# A minibinder on the loops and strands of inorganic diphosphatase

The surface covered by this binder belongs to inorganic diphosphatase from Bacilli. It spans several strands, loops rich in aspartate and glutamate, and a patch of aromatic and aliphatic side chains. The binder is a 69-residue miniprotein with three helices.

Target sequence: MSRLINVTIDRPIGYKNEQGTVYPINYGHVKNIIAGDGEEQDAYVISNTVNGPIESFEGVLIAIVKRHDDNETKWIISAPGETYTTEELSDKVHFIEQYFDTSIYLVD

Starting binder sequence: LAMTLKELIKYYSKSKNRRPIVRQAIVEVMKELGEEARESDFKRWNFFELLQFYANLQERLAARRAAQQ

Predicted structure:
């Protein structure tokens, strides 16, 4: 049973940080879900309904990014009914996850 | 000797309170560089961004120290 999750966007598509990393997808957090470091749960937004920067997104959890050198996971949120392979998701989050030892697990 | 981004990730991933710890480290290095900063300036920065920024700060500090030789 999939519950709708609201993501507040912290780094919209096109955001460039001070070190030159450009975010090709929207990235943010889920309020009221606390990660292991005491901060709110981070989430990537990956959806065919979104092609540009947004301020928030309402969707469903479709995958988790498990970082094996880390105690915490990152969530991947999409629109209801969208499906992706782990390879597709890995490519979309590679811009950050290339620096970590990660696996992606689909949520049924 | 400045640690690479991957070395910093490995080092700081061991702590449950990793983001606050890295924010504190950033502020300390910025103070040594003569720059004002507070931990709240880095709220909402994800772990990757914090370490990427911190690695750059350590390189700047190392370069400053080498220039004083």
């Amino acid at each position: 049973m999939s519950r709708l999750i609201n993501v507040t966007i912290d780094r919209p598509i096109g955001y460039k940080n001070e070190q030159g990393t450009v975010y090709p997808i929207n990235y943010g957090h889920v309020k009221n879900i606390i990660a292991g470091d005491g901060e709110e749960q981070d989430a990537y937004v990956i959806s065919n309904t979104v092609n540009g920067p947004i301020e928030s997104f309402e969707g469903v959890l479709i995958a988790i990014v498990k970082r094996h050198d880390d105690n915490e996971t990152k969530w991947i949120i999409s629109a209801p009914g969208e499906t992706y392979t782990t390879e597709e998701l890995s490519d979309k989050v590679h811009f950050i996850e290339q620096y970590f030892d990660t696996s992606i697990y689909l949520v049924d | 000797l400045a640690m690479t981004l991957k070395e910093l990730i490995k080092y700081y991933s061991k702590s449950k309170n990793r983001r606050p710890i890295v924010r504190q480290a950033i502020v300390e290095v910025m103070k040594e560089l003569g720059e004002e900063a507070r931990e709240s300036d880095f709220k909402r920065w994800n772990f990757f961004e914090l370490l990427q920024f911190y690695a750059n700060l350590q390189e700047r500090l190392a370069a400053r120290r080498a220039a004083q030789q």

All structures and outcomes here are computer predictions, and none comes from a measurement. Each design is compared with the reference, the best design up to that point, which is initially the starting sequence. Swaps are always in the binder.

## The first loop and helix 3

What does Lys16Pro do in the loop after helix 1?

Result: The design is level with the reference by the score, and the swap is not kept. Lys16 only grazes the target's Gly36, Asp37 and Asn71, and proline still grazes the first two. The lysine's charge appears to contribute little.

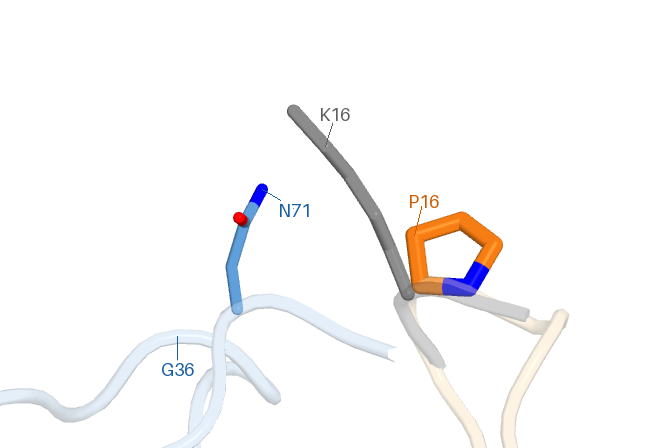
Lys16Pro near the target's Gly36 and Asn71, with the old side chain in gray, the new one in orange and target residues in blue. These views use one predicted model apiece and draw its polar contacts as dashes; the text counts only contacts that most of the models share.

How does Phe47Met fare in helix 3?

Result: The score is about the same, so Phe47 stays. Its ring rests against the target's Phe100, whereas methionine finds no steady partner. Elsewhere, the binder's Arg44 settles against the target's Asp10. The ring contact may be dispensable, or its loss may be offset.

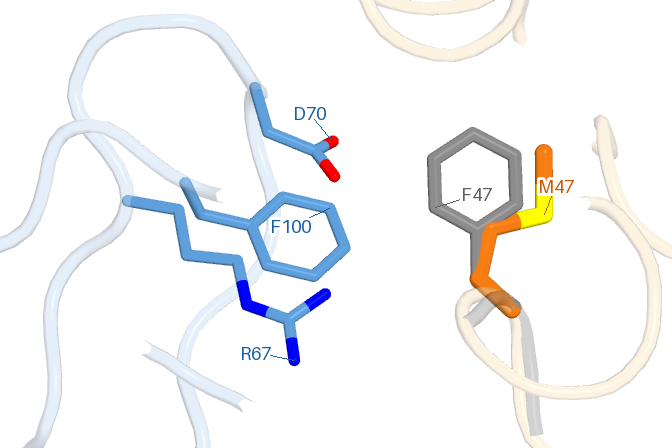
Phe47Met with the target's Arg67, Asp70 and Phe100.

What follows from Asn56Leu, farther along that helix?

Result: This design is inferior by the score. Asn56 lies against the target's Gln19, which leucine hardly reaches. A small polar amide probably suits this polar neighbor better than a branched hydrocarbon does.

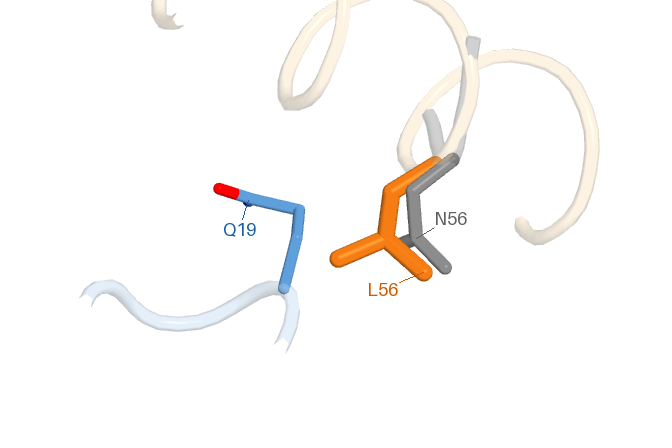
Asn56Leu beside the target's Gln19.

## Facing the acidic loops

What happens when Lys14Arg, Lys16Pro and Arg18Lys come together?

Result: The combination is superior by the score and becomes the reference. Position 14 goes from no steady contact to brushing the target's Asp69, while Pro16 remains peripheral. Lys18, in helix 2, preserves the arginine's salt bridges to the target's Asp70 and Glu72, adds packing against Asp37, and no longer sits close to the positive Arg67 and Lys74.

Relief of that repulsion is a plausible explanation. However, only Lys16Pro has been tried alone, with no clear effect, so no single swap can take the credit.

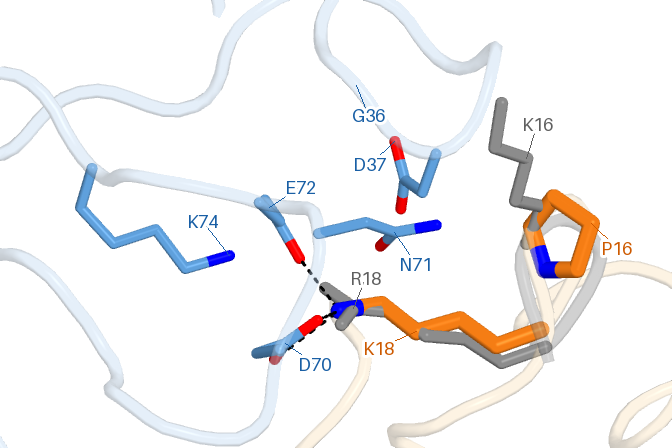
Arg18Lys and Lys16Pro among the target's Gly36, Asp37, Asp70, Asn71, Glu72 and Lys74.

What is the effect of Ser13Arg in helix 1?

Result: By the score this design is superior, and it takes over as the reference. Serine simply rests on the target's Asp70. Arginine lies along both Asp69 and Asp70, forms a salt bridge with Asp69 and hydrogen bonds to its backbone. The binder's main chain here also bonds to that of the target's Asn71.

Nearby, the binder's Arg14 gains a salt bridge to Asp69, and Lys18 a hydrogen bond to Asn71. A long, positive side chain seems to draw this whole segment onto the acidic loop.

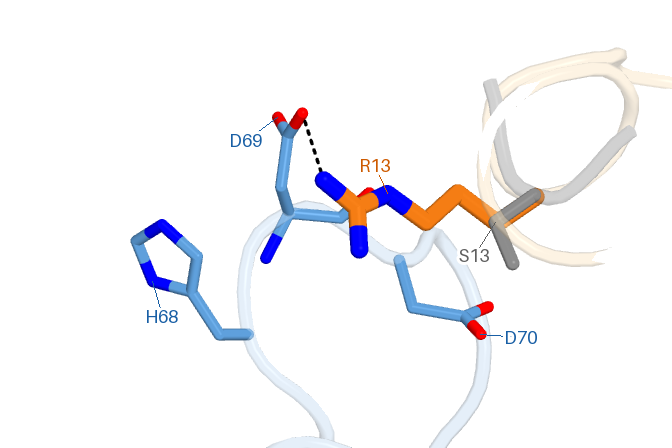
Ser13Arg beside the target's His68, Asp69 and Asp70.

How does Arg19His in helix 2 compare?

Result: It is inferior by the score, and Arg19 remains. The arginine forms salt bridges with the target's Asp37, Asp42 and Glu72, despite the nearby positive Lys74. Histidine, shorter and mostly uncharged, still leans on Glu39 but replaces those bridges with a hydrogen bond to Asp37. The main-chain bond from the binder's Arg13 to Asn71 also goes. This acidic cluster likely needs both reach and charge.

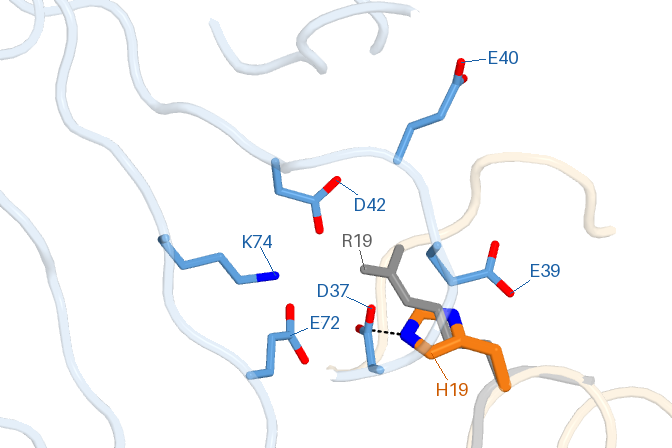
Arg19His among the target's Asp37, Glu39, Glu40, Asp42, Glu72 and Lys74.

## Across the binding face

What comes of Phe53Tyr in helix 3?

Result: The two designs are roughly equal by the score, leaving the reference unchanged. Either ring only skims the target's Glu18 and Gln19, and the added hydroxyl picks up no hydrogen bond to them.

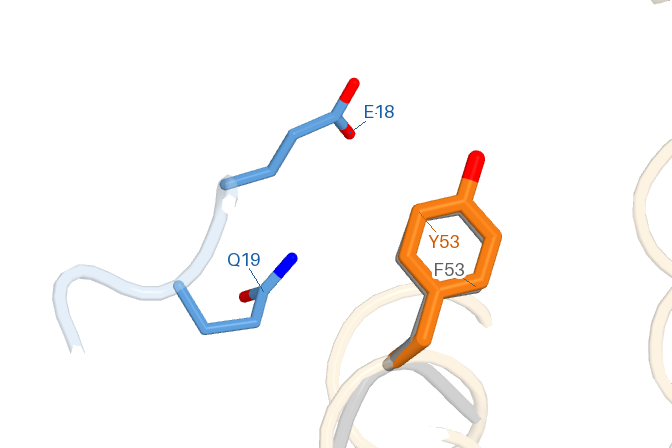
Phe53Tyr near the target's Glu18 and Gln19.

How do Arg13Tyr, Arg19Phe and Phe47Tyr perform together?

Result: The design is far inferior by the score. The new rings all find target surface: Tyr13 on Asp69 and Asp70, Phe19 on Asp37 and Glu39, and Tyr47 on Asp70 and Phe100. Yet the salt bridges at positions 13 and 19 vanish, along with the hydrogen bonds at 13 and the bridge from the binder's Arg14 to Asp69. Aromatic packing appears a poor substitute for charge pairing here, although each swap's share is unknown.

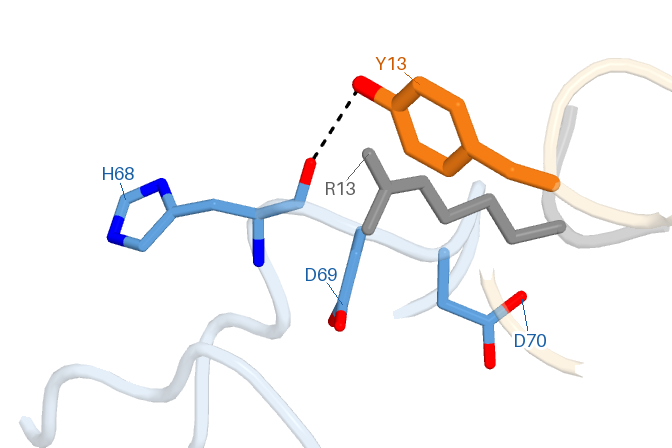
Arg13Tyr with the target's His68, Asp69 and Asp70.

What about Arg19Gln with Glu49Tyr and Phe53Asn?

Result: This combination is far inferior by the score. The prediction cannot place the binder reliably, so its new contacts are unknown. In the reference, Arg19 pairs with the acidic cluster, Glu49 forms a salt bridge with the target's Arg11 and a hydrogen bond with Tyr23, and Phe53 makes little contact. Removing charged anchors from separate regions could explain the drop, as could a change in the binder's own stability.

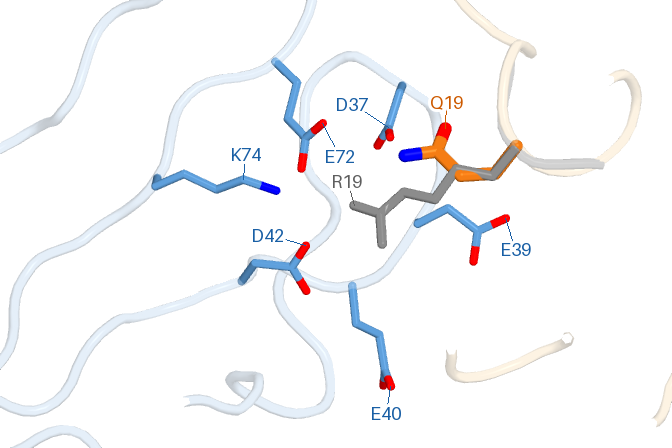
Arg19Gln, with the variant laid onto the reference pose, near the target's Asp37, Glu39, Asp42, Glu72 and Lys74.

How does Lys6His, early in helix 1, affect the design?

Result: The score hardly moves, and Lys6 is retained. In the reference it makes only glancing contact with the target's Gln98 and Tyr99, so little seems to be lost when histidine makes no steady contact.

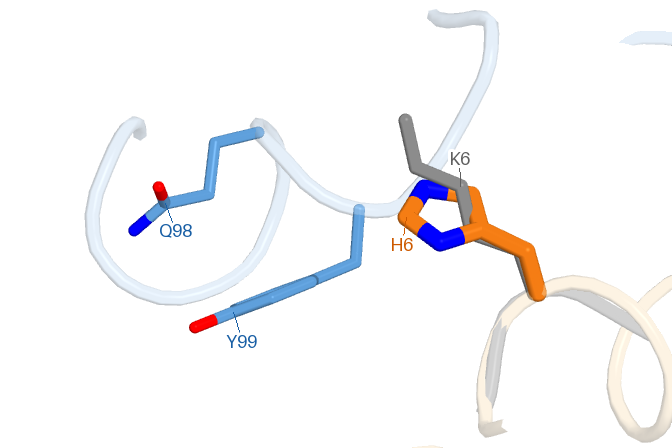
Lys6His near the target's Gln98 and Tyr99.

Where do Arg13Gln, Arg44Lys and Gln52Tyr leave the binder?

Result: They leave it far inferior by the score. Gln13 still lies on the target's Asp69 and Asp70 and bonds to the backbone of His68, but lacks arginine's salt bridge and hydrogen bonds to Asp69 and Asn71. Loop position 44 trades a faint contact with the target's Asp10 for one with Arg11. In helix 3, Tyr52 stays against the target's Gln19 but loses glutamine's hydrogen bonds to Asn17 and Thr21. Polar losses in both regions may add up, though the swaps cannot be separated.

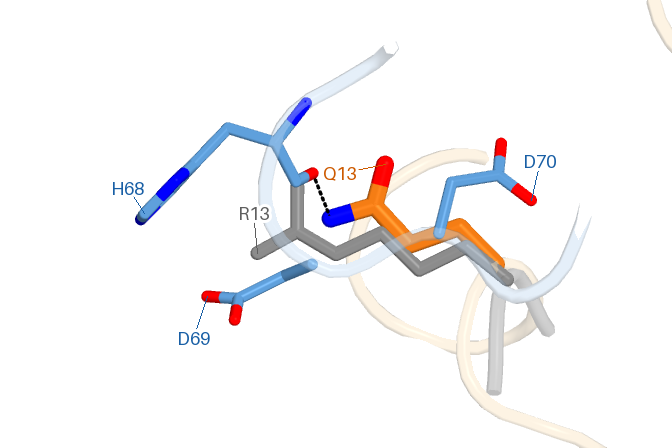
Arg13Gln beside the target's His68, Asp69 and Asp70.

What does Arg13His do alone?

Result: By the score, it is inferior to the reference. Histidine preserves the packing on the target's Asp69 and Asp70 and the hydrogen bond to the Asp69 backbone. The salt bridge and the main-chain bond to Asn71 are missing, which suggests that filling the space is not enough.

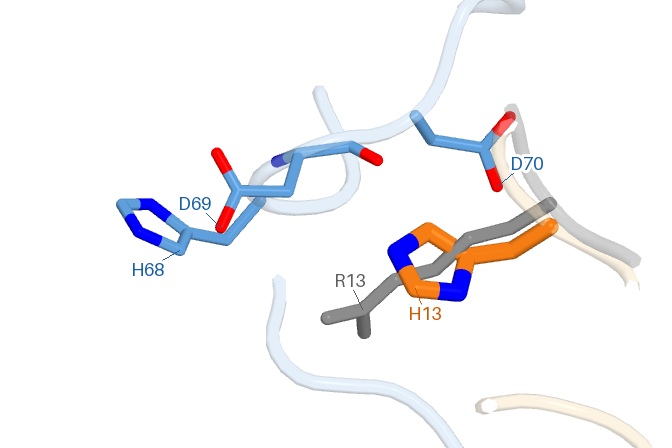
Arg13His with the target's His68, Asp69 and Asp70.

## The aromatic patch and neighboring strands

What is the outcome of Phe48Gln in helix 3?

Result: The design is inferior by the score. Phe48 nestles among the target's Thr21, Ile96, Tyr99 and Phe100, and glutamine touches all of these except Thr21. The binder's Gln52 also loses its hydrogen bonds to Asn17 and Thr21, and Glu49 no longer packs against Tyr23. New contacts from the binder's Arg44 and Trp45 do not compensate. The ring probably both fills a hydrophobic site and positions its polar neighbors.

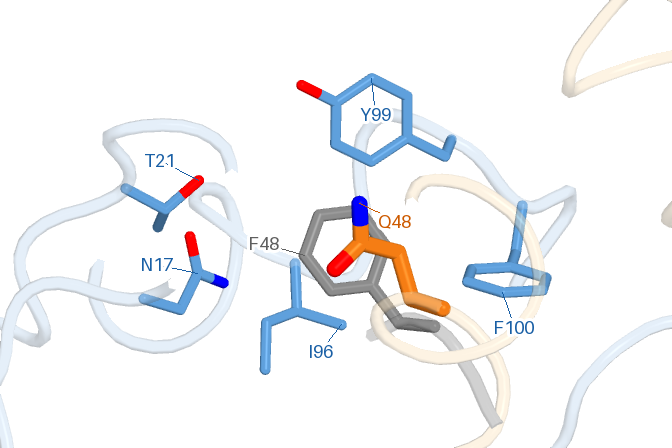
Phe48Gln among the target's Asn17, Thr21, Ile96, Tyr99 and Phe100.

How does Lys6Leu fare beside the same patch?

Result: It is on a par with the reference by the score and is not adopted. Like lysine, leucine only brushes the target's Tyr99. Together with the histidine design, this suggests that position 6 tolerates varied chemistry.

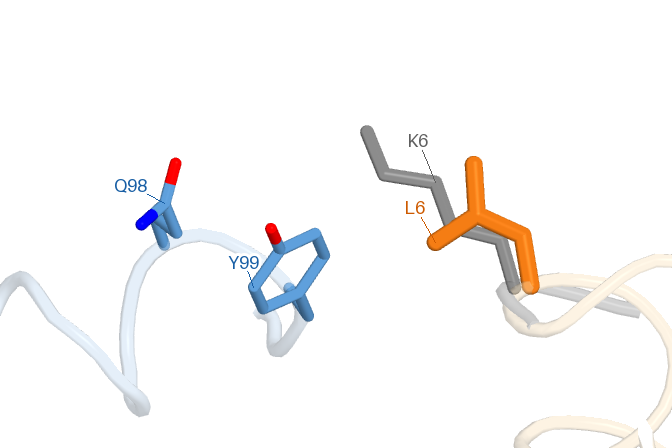
Lys6Leu near the target's Gln98 and Tyr99.

What does Trp45Gln do in the loop before helix 3?

Result: The new design is inferior by the score. Both side chains make only slight contact with the target's Arg11, so direct contacts do not explain it. The binder's Arg44 now lies near the like-charged Arg11, and Arg13 loses its main-chain bond to Asn71. Tryptophan may help hold the binder's shape.

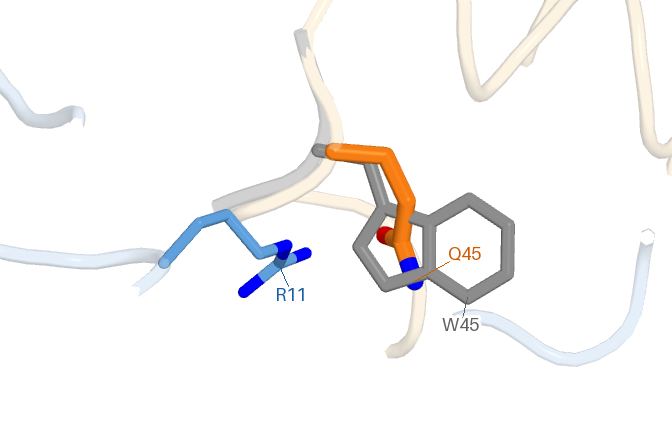
Trp45Gln near the target's Arg11.

## Helix 2 and the segment leading into it

What happens with Pro20Ala in helix 2?

Result: This design is superior by the score and becomes the reference. Proline and alanine both scarcely touch the target's Glu39, so the contacts offer no explanation. Alanine favors helices and restores a backbone NH, which might steady the segment carrying the binder's Lys18 and Arg19.

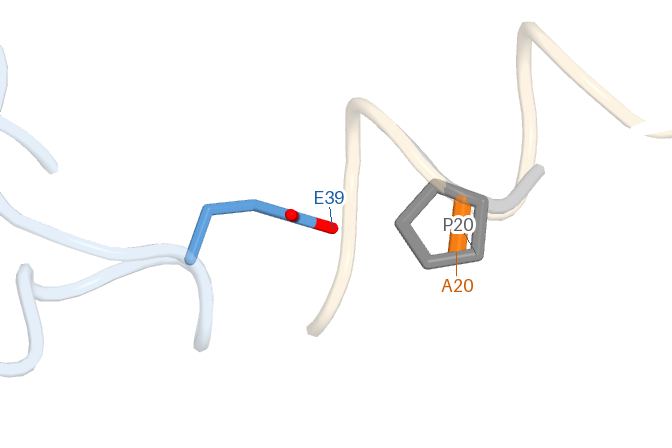
Pro20Ala near the target's Glu39.

How does Asn17Tyr compare, in the loop just before that helix?

Result: There is no clear difference by the score, so Asn17 stays. Asparagine skirts the target's Asp37 and Gly38, while tyrosine settles on Gly38. The binder's Lys18 gains a salt bridge to Asp37 but stops packing against Glu72. These rearrangements yield no evident net benefit.

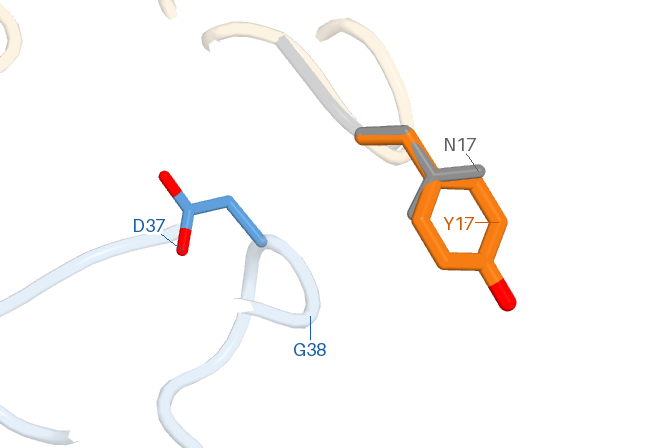
Asn17Tyr beside the target's Asp37 and Gly38.

What comes of Arg13Glu at the end of helix 1?

Result: The charge reversal is inferior by the score. Glutamate keeps the packing and the main-chain bond to the target's Asn71, but puts negative charge beside Asp69 and Asp70 and loses arginine's salt bridge and backbone hydrogen bond to Asp69. The binder's Lys10 now pairs with Asp69, apparently without making up the loss. As with histidine, the result points to a preference for positive charge.

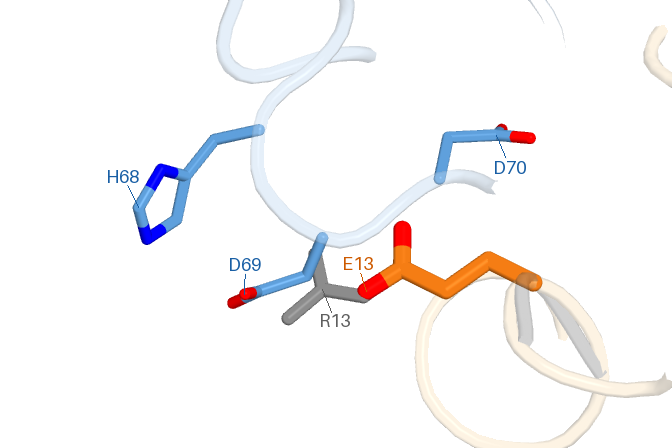
Arg13Glu beside the target's His68, Asp69 and Asp70.

## The whole interface

The best design overall carries Ser13Arg, Lys14Arg, Lys16Pro, Arg18Lys and Pro20Ala. It is far superior to the start by the score, and its interface is predicted with confidence.

Final binder sequence: LAMTLKELIKYYRRSPNKRAIVRQAIVEVMKELGEEARESDFKRWNFFELLQFYANLQERLAARRAAQQ

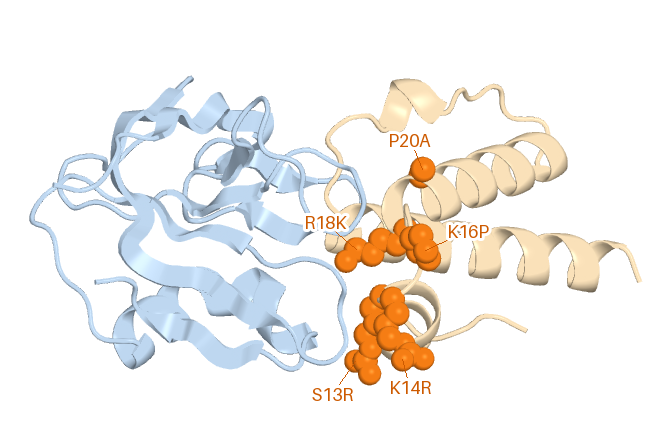
The final complex, with the target in pale blue, the binder in pale orange and side chains that differ from the start as orange spheres.

The predictions favor long, positive side chains facing the target's acidic loops. The binder's Arg13 and Arg14 pair with Asp69, Lys18 with Asp70 and Glu72, and Arg19 with Asp37, Asp42 and Glu72. Single swaps support positions 13 and 19 most directly. The binder's Arg23 and Arg44 add modelled salt bridges, the former to Glu39 and the latter to Asp10 and Asp42.

At the target's Ile96, Tyr99 and Phe100, the predictions favor a hydrophobic ring at binder position 48, with Leu5 and Ile9 packing alongside. The adjoining surface takes polar partners: the binder's Glu49 for Arg11 and Tyr23, Gln52 for Asn17 and Thr21, and Asn56 for Gln19. Of these, only Asn56 is tested alone. Trp45 and Ala20 are also preferred, perhaps for the binder's own structure, while the single swaps at 6, 16, 17, 47 and 53 make little difference.

The changes to avoid, on these predictions, are giving up positive charge at 13 or 19, making 48 polar, putting leucine at 56, and stripping several salt bridges or hydrogen bonds at once.